Target, the MI domain of Arabidopsis thaliana MA3 domain-containing translation regulatory factor 3: RFKEDIVTIIHEYFNSDDIPELIRSLEDLGAPEYNPIFLKKLITLALDRKNHEKEMASVLLSSLHIEMFTTEDVADGFVMLLESAEDTALDILDASNELALFLARAVIDDVLAPFNLEEISS

Starting design, a 66-residue minibinder: NELKIFVELIEENYDELKRLGKQVRKAFKENDEEFEKAFDEWSKIIKRNWKEFLEIAKEIEAAEAQ

Folding the sequences together gives this model.
């Protein structure tokens, strides 16, 4: 139910490029405790997309960090992503290669602080 | 531990990555050819650093195994 709503919201965003509408949709769901799960799903779906949509996801993450997500929400989402990649050991090197793009972008965009990166690596 | 190494590699290239990231974002909605070129350059640096990080992590893991 909730996870199906998130998938729909993300697909609509990739089609519309409408960040304010996505933010309104998330506010209507009223479940900020799921913010890390949203980040995980956003990036997971972006992995199958082209470069333009990958950048759309990074732009969205920066906007969400400004508007709704705490830095802890972002860090927790990346922890969940990295834990999922380790669980699929057969392709972890190749799959983690694409995840590195989003992690590095978050660092460069100042979405993740050095302190939060230390928590992720622990 | 392993991600600290990756972050250090990113920090060694921080100025270039920041510049390229701005180029990607600037071209993103304005010029598809420029966007793809900048994104590819950005991606090459990150993937090279990630590969280097994985090699270092493999060496550490091997040294700890008996």
């Amino acid at each position: 139910r909730f996870k199906e709503d998130i998938v729909t919201i993300i697909h609509e965003y990739f089609n519309s490029d409408d960040i304010p509408e996505l933010i309104r949709s998330l506010e209507d769901l009223g479940a900020p405790e799921y913010n890390p799960i949203f980040l995980k799903k956003l990036i997971t779906l972006a992995l199958d997309r082209k470069n333009h949509e990958k950048e759309m996801a990074s732009v969205l993450l920066s906007s969400l960090h400004i508007e709704m997500f705490t830095t802890e929400d972002v860090a927790d989402g990346f922890v969940m992503l990295l834990e999922s990649a380790e669980d699929t050991a057969l392709d972890i090197l190749d799959a983690s290669n694409e995840l590195a793009l989003f992690l590095a972008r978050a660092v460069i965009d100042d979405v993740l602080a050095p302190f939060n990166l230390e928590e992720i690596s622990s | 531990n392993e991600l600290k190494i990756f972050v250090e590699l990113i920090e060694e290239n921080y100025d270039e990555l920041k510049r390229l990231g701005k180029q990607v974002r600037k071209a993103f909605k304005e010029n598809d050819e420029e966007f793809e070129k900048a994104f590819d350059e950005w991606s090459k640096i990150i993937k090279r650093n990630w590969k280097e990080f994985l090699e270092i992590a493999k060496e550490i893991e091997a040294a700890e195994a008996q």

The binder lays two helices across a mostly helical site. Target residues A100, L101, L103, A104 and I108 form a nonpolar strip, bordered by S96, N97, E98 and R105. To one side lie the target's N51, H52, E55 and loop residue D17, and to the other its L117, E118 and S121. Changes are always to the binder, and each variant is built on the running best and compared with it. All structures and binding effects here are computed, not measured.

## Variant 1

In helix 1, binder L3 rests against target S121, while S43 in helix 2 grazes target L101. Would L3D with S43F disrupt predicted binding?

Result: Yes, slightly, so the starting design stays. F43 meets target N97, E98 and L101, but D3 finds no stable partner, the binder shifts, and its F6 and V7 lose their nonpolar contacts. Those losses may outweigh the gains.

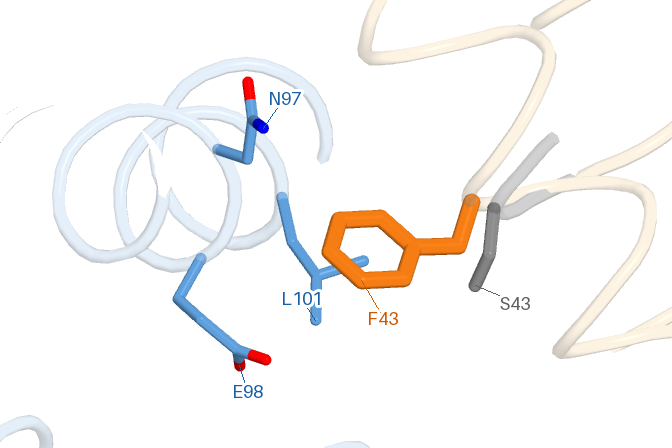
S43F beside target N97, E98 and L101, with the old side chain gray, the new one orange and target residues blue. Dashes in these pictures mark polar contacts in a single prediction; the text counts only contacts that most of the models share.

## Variant 2

Binder G21 in helix 1 makes a backbone hydrogen bond to target R105, and K29 in the loop forms a salt bridge with target D17. Can you say whether G21T with K29R raises predicted binding?

Result: It does, and this becomes the running best. T21 packs against R105, and R29 keeps the salt bridge. Threonine offers a surface that glycine lacks and may steady the helix, though either change could be responsible.

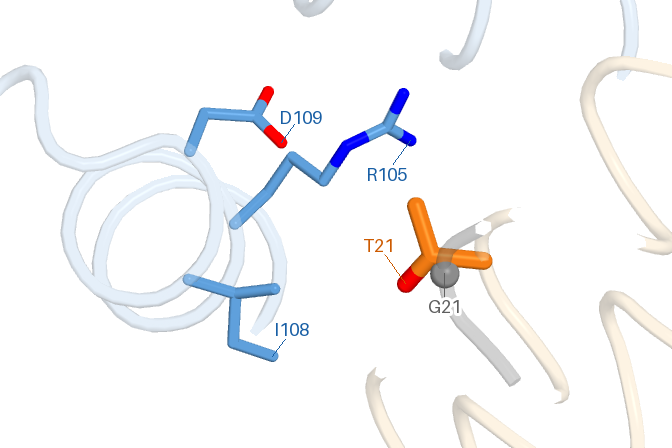
G21T beside target R105, I108 and D109.

## Variant 3

Binder W42 in helix 2 covers target L101, A104, R105 and I108. Does predicted binding rise after W42F?

Result: No, it falls slightly, and the change is set aside. F42 keeps the other partners but loses I108, probably because the smaller ring spans less of the strip.

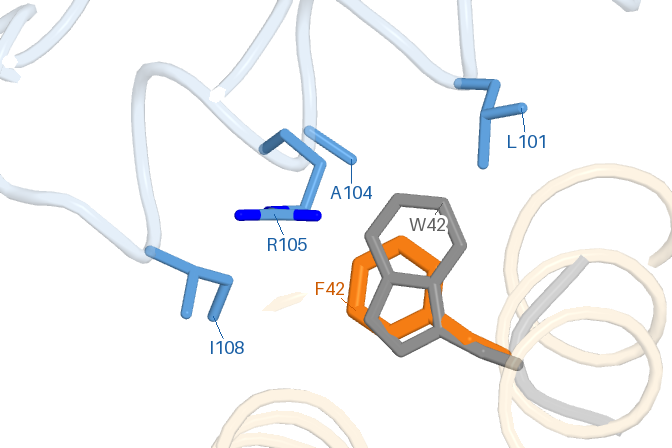
W42F among target L101, A104, R105 and I108.

## Variant 4

Binder E2, at the start of helix 1, only brushes target S121. Would E2Y disrupt modelled binding?

Result: No, binding looks undisturbed, and the running best stands. Y2 makes no lasting contact, so its ring seems to have nothing to settle against.

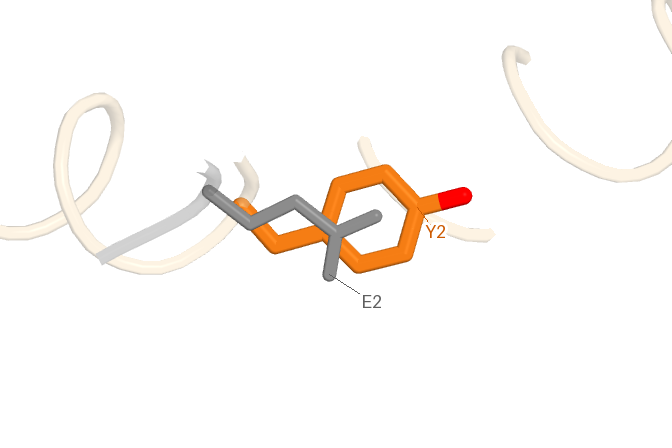
E2Y, with no target residue near enough to draw.

## Variant 5

Binder F28, at the end of helix 1, lies against target H52, E55 and M56, and its backbone hydrogen-bonds to H52. Is F28H expected to raise binding?

Result: It isn't; binding is flat, and F28 stays. H28 loses M56 but still touches E55 and hydrogen-bonds to H52, suggesting that a polar ring can serve on this largely polar patch.

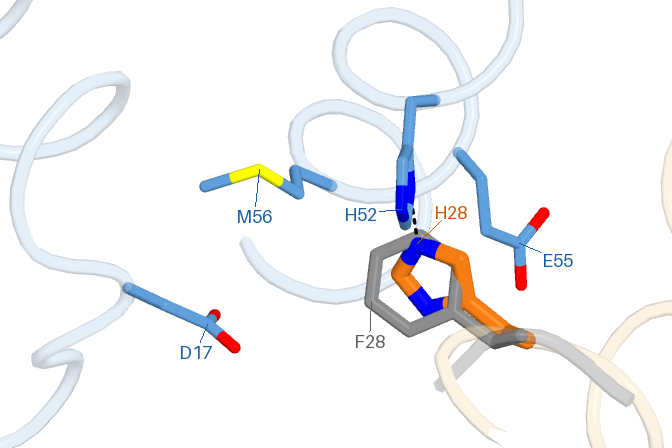
F28H near target D17, H52, E55 and M56.

## Variant 6

In helix 1, binder L3 touches target L103 and I120, and binder F6 touches target L103 and A104. F39 in helix 2 meets target N51, K54 and E55. Does computed binding rise after L3Q, F6V and F39Y?

Result: No, it falls, and none is kept. Q3 hydrogen-bonds to the backbone of target S121, V6 has no steady partner, and Y39 loses K54. Reduced nonpolar packing by helix 1 is a plausible cause, though the changes cannot be separated.

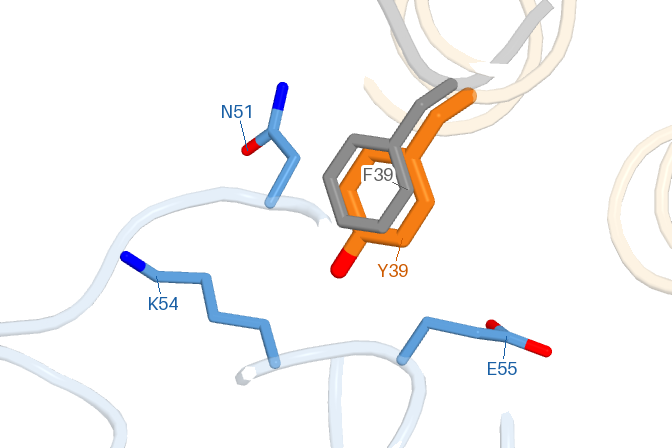
F39Y beside target N51, K54 and E55.

## Variant 7

Binder F28 covers target H52, E55 and M56, while binder S43 just reaches target L101. Would F28N with S43M disrupt predicted binding?

Result: Yes, severely, and both are dropped. N28 makes much the same contacts as the tolerated histidine, and M43 packs against L101. Elsewhere, binder R29 loses its salt bridge and binder W42 leaves target I108. Bulk at position 43 may be unsettling the interface, but asparagine could share the blame.

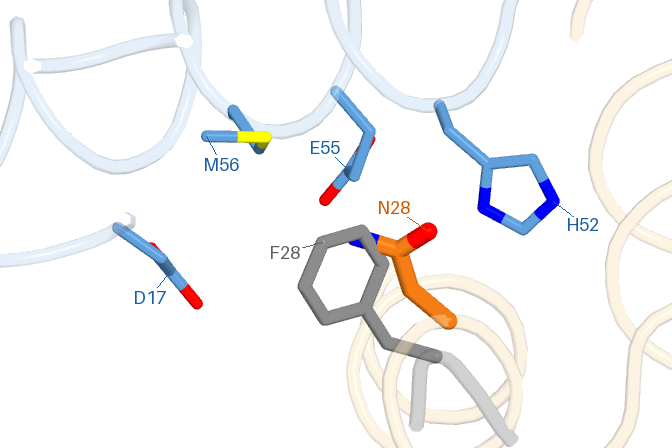
F28N near target D17, H52, E55 and M56.

## Variant 8

Binder F6 sits on target L103 and A104, and binder W42 spans the strip from L101 to I108. Can you say whether F6R with W42V raises modelled binding?

Result: It doesn't; it lowers it, and the running best holds. Neither new side chain keeps a stable contact, and the binder shifts. Removing both rings probably leaves the strip poorly covered.

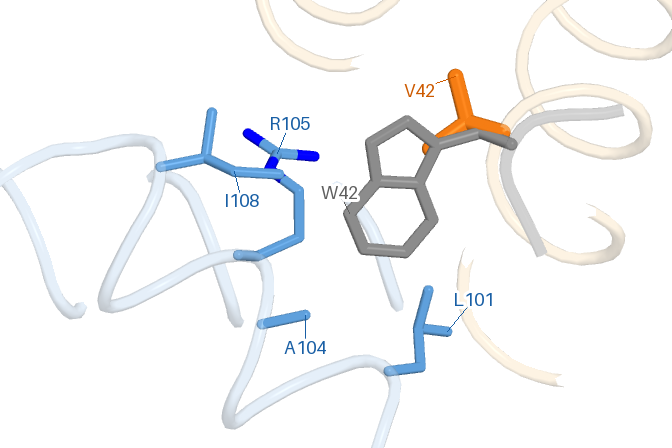
W42V among target L101, A104, R105 and I108.

## Variant 9

Binder F28 touches target H52, E55 and M56. From helix 2, E36 hydrogen-bonds to target N51, and F39 lies against target N51, K54 and E55. Does predicted binding rise after F28S, E36N and F39K?

Result: No, it stays flat, and nothing is carried forward. S28 retains the backbone bond to H52, while N36 and K39 only skim N51. Side-chain packing on this flank appears to matter less than its extent suggests.

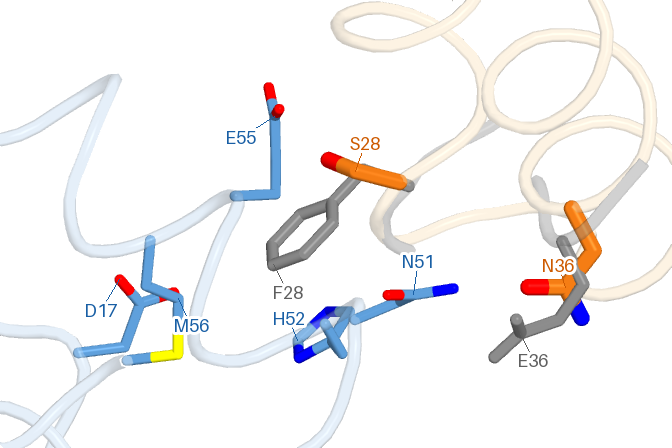
F28S and E36N near target D17, N51, H52, E55 and M56.

## Variant 10

Binder T21 leans on target R105, binder R29 pairs with target D17, and binder W42 covers the strip. Would T21A, R29K and W42F disrupt computed binding?

Result: Yes, binding is disrupted, so they are discarded. K29 keeps the salt bridge and F42 keeps tryptophan's partners, but A21 hardly reaches R105. This fits a useful role for threonine without isolating it.

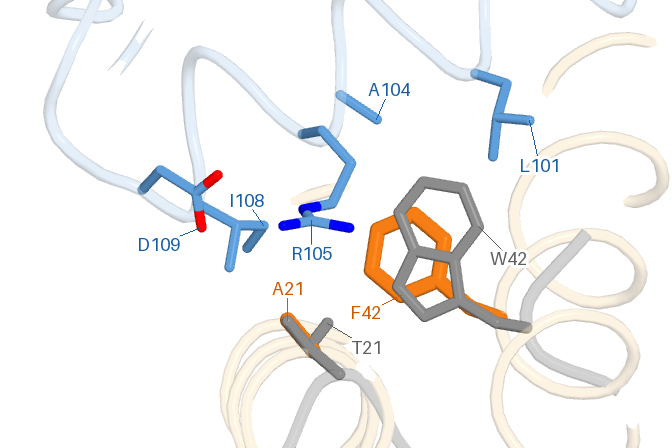
W42F and T21A beside target L101, A104, R105, I108 and D109.

## Variant 11

In helix 2, binder F35 touches target N51, H52 and E55, binder F39 touches target N51, K54 and E55, and binder S43 grazes target L101. Are F35T, F39H and S43W expected to raise binding?

Result: They aren't; predicted binding drops sharply, and none is kept. The binder cannot be placed reliably, so there are no contacts to explain the drop. Losing the F35 ring and crowding position 43 are both possible causes.

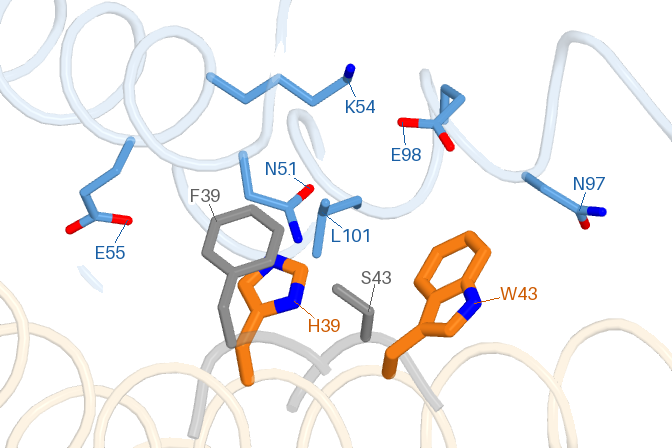
F39H and S43W with target N51, K54, E55, N97, E98 and L101.

## Variant 12

Binder K18 in helix 1 lightly touches target I108. Does modelled binding rise after K18V?

Result: No, it probably falls, and K18 stays. V18 touches I108 just as lightly, while neighbouring binder L17 loses its contact there. Valine's branched side chain may suit the helix less well.

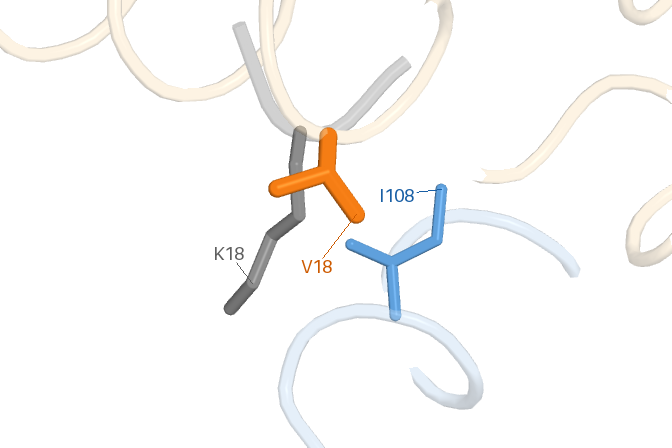
K18V beside target I108.

## Variant 13

Binder K4 in helix 1 forms a salt bridge with target E118. Binder F28 covers target H52, E55 and M56, and binder W42 covers the strip. Would K4E, F28A and W42F disrupt predicted binding?

Result: Yes, it weakens, and the running best is unchanged. E4 puts a negative charge near E118, A28 keeps only the backbone bond, and F42 touches only target I108. Repulsion and thinner packing may both contribute.

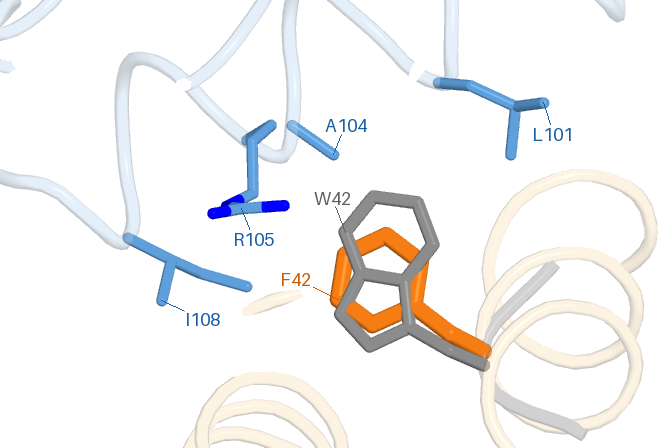
W42F with target L101, A104, R105 and I108.

## Variant 14

In helix 1, binder V7 touches target L117 and binder V24 touches target E55. Binder W42 meets target L101, A104, R105 and I108. Can you say whether V7G, V24I and W42F raise computed binding?

Result: They do, and all three enter the running best. G7 scarcely reaches L117, I24 stays on E55, and F42 holds L101 and R105, while binder Y14 gains I108. W42F alone is slightly unfavorable, so the benefit presumably involves the other changes or the combination. The contacts do not clearly explain it.

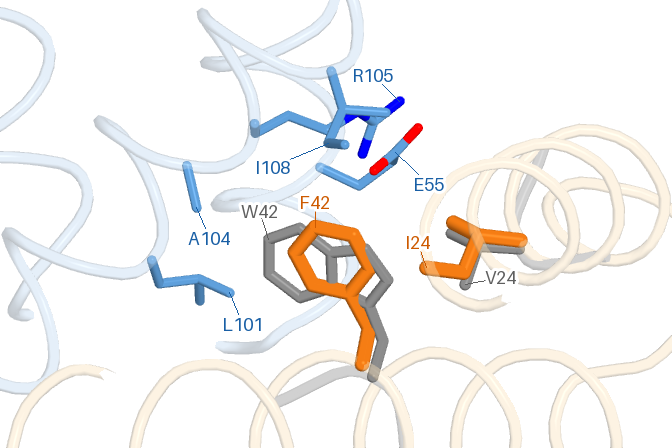
W42F and V24I near target E55, L101, A104, R105 and I108.

## Variant 15

Binder K47 in helix 2 lies along target N97 and forms a salt bridge with target E98. Does predicted binding rise after K47Q?

Result: No, it stays flat, and K47 remains. Q47 loses both contacts at no evident cost, perhaps because water competes for charged groups at the edge of the site.

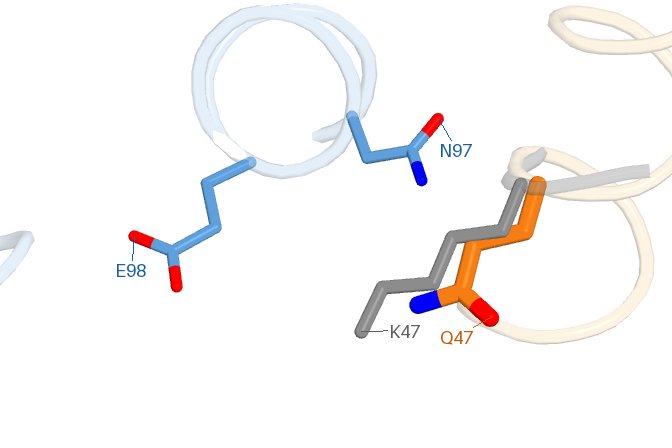
K47Q beside target N97 and E98.

## Variant 16

Binder L3 now nestles among target L103, L117, I120 and S121. Binder G7 skims L117, and binder K18 hydrogen-bonds to the backbone of target I108. Would L3V, G7A and K18R disrupt modelled binding?

Result: Yes, by a wide margin, and none is kept. V3 loses L103 and I120, A7 meets target P114 and L117, and R18 lacks the hydrogen bond. A shorter reach at position 3 and the lost bond may together loosen helix 1.

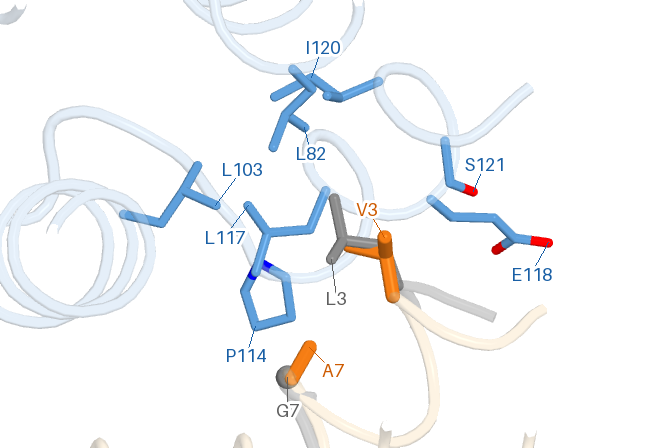
L3V and G7A among target L103, P114, L117, I120 and S121.

## Variant 17

Binder I10 in helix 1 rests on target A104 and I108. Is I10L expected to raise binding?

Result: It isn't; binding is flat, so I10 stays. L10 keeps A104 and trades I108 for target V107, apparently an even exchange of nonpolar contacts.

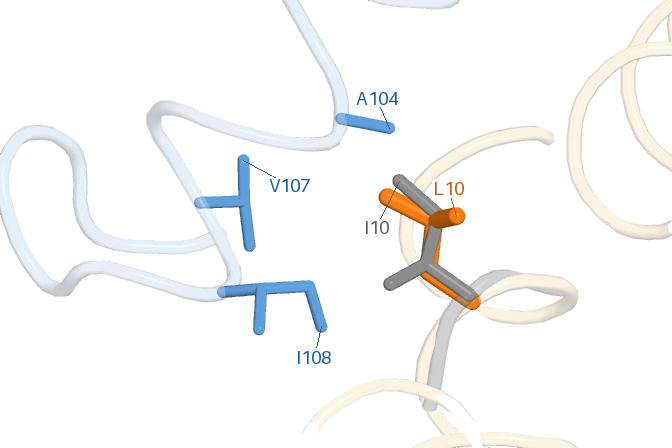
I10L beside target A104, V107 and I108.

## Variant 18

Binder L3 touches target L103, L117, I120 and S121. In helix 2, D40 brushes target N51, and I46 covers target A100, L101 and A104. Does computed binding rise after L3I, D40E and I46V?

Result: No, it holds level, and the running best stands. I3 keeps L117 and S121, adding a backbone hydrogen bond to the latter. E40 hydrogen-bonds to N51, and V46 retains isoleucine's partners. Small gains and losses may cancel.

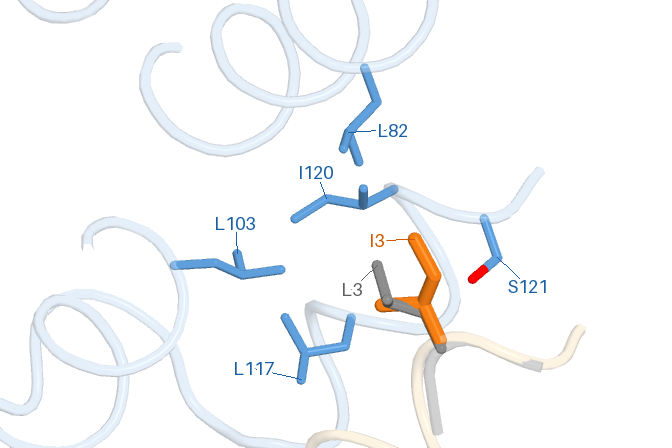
L3I among target L82, L103, L117, I120 and S121.

## Variant 19

Binder F53 in helix 2 has no stable contact with the target. Would F53A disrupt predicted binding?

Result: No, it enhances binding and joins the running best. A53 has no target partner either, but binder K18 and F42 now pack against target I108. The effect is probably indirect, with a small, helix-friendly residue letting the helices settle differently.

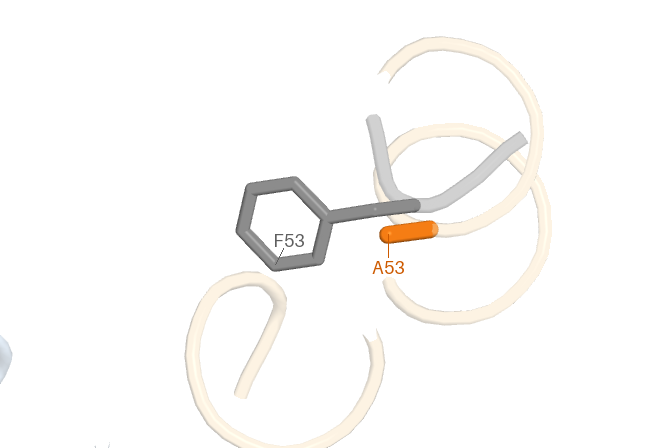
F53A, with no target residue near enough to draw.

## What the predictions favor

The best design overall is variant 19, which carries V7G, G21T, V24I, K29R, W42F and F53A and is predicted to bind far better than the start.

Its sequence: NELKIFGELIEENYDELKRLTKQIRKAFRENDEEFEKAFDEFSKIIKRNWKEALEIAKEIEAAEAQ

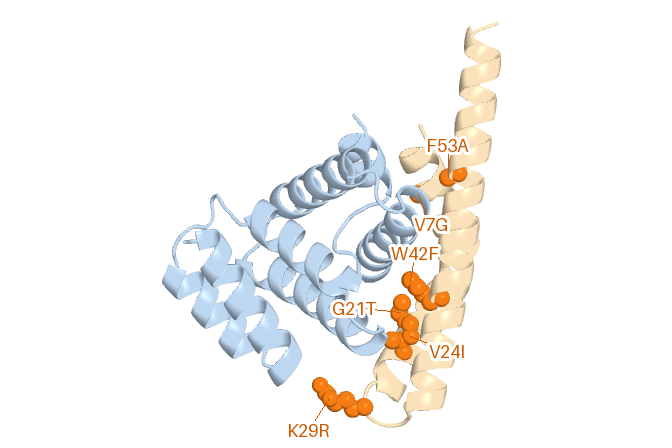
The final complex, with the target pale blue, the binder pale orange and side chains that differ from the start as orange spheres.

The predictions favor nonpolar cover for the target strip from A100 to I108, supplied by binder F6, I10, Y14, L17, F42 and I46. Position 42 accepts either tryptophan or phenylalanine, depending on the accompanying changes, and positions 10 and 46 tolerate similar aliphatic residues. Around this core, the models favor leucine or isoleucine at binder position 3, probably lysine at 18, and threonine at 21 against target R105. The best design also keeps a positive charge at 29 facing target D17 and has alanine at 53. Its G7 and I24 are supported only as part of a combination.

Binder positions 2, 28, 36, 39 and 47 look more forgiving. The changes to avoid, though each is seen only alongside others, are a bulky residue at 43, a polar one at 3, loss of the rings at 6, 35 or 42, and a negative charge at 4 facing target E118.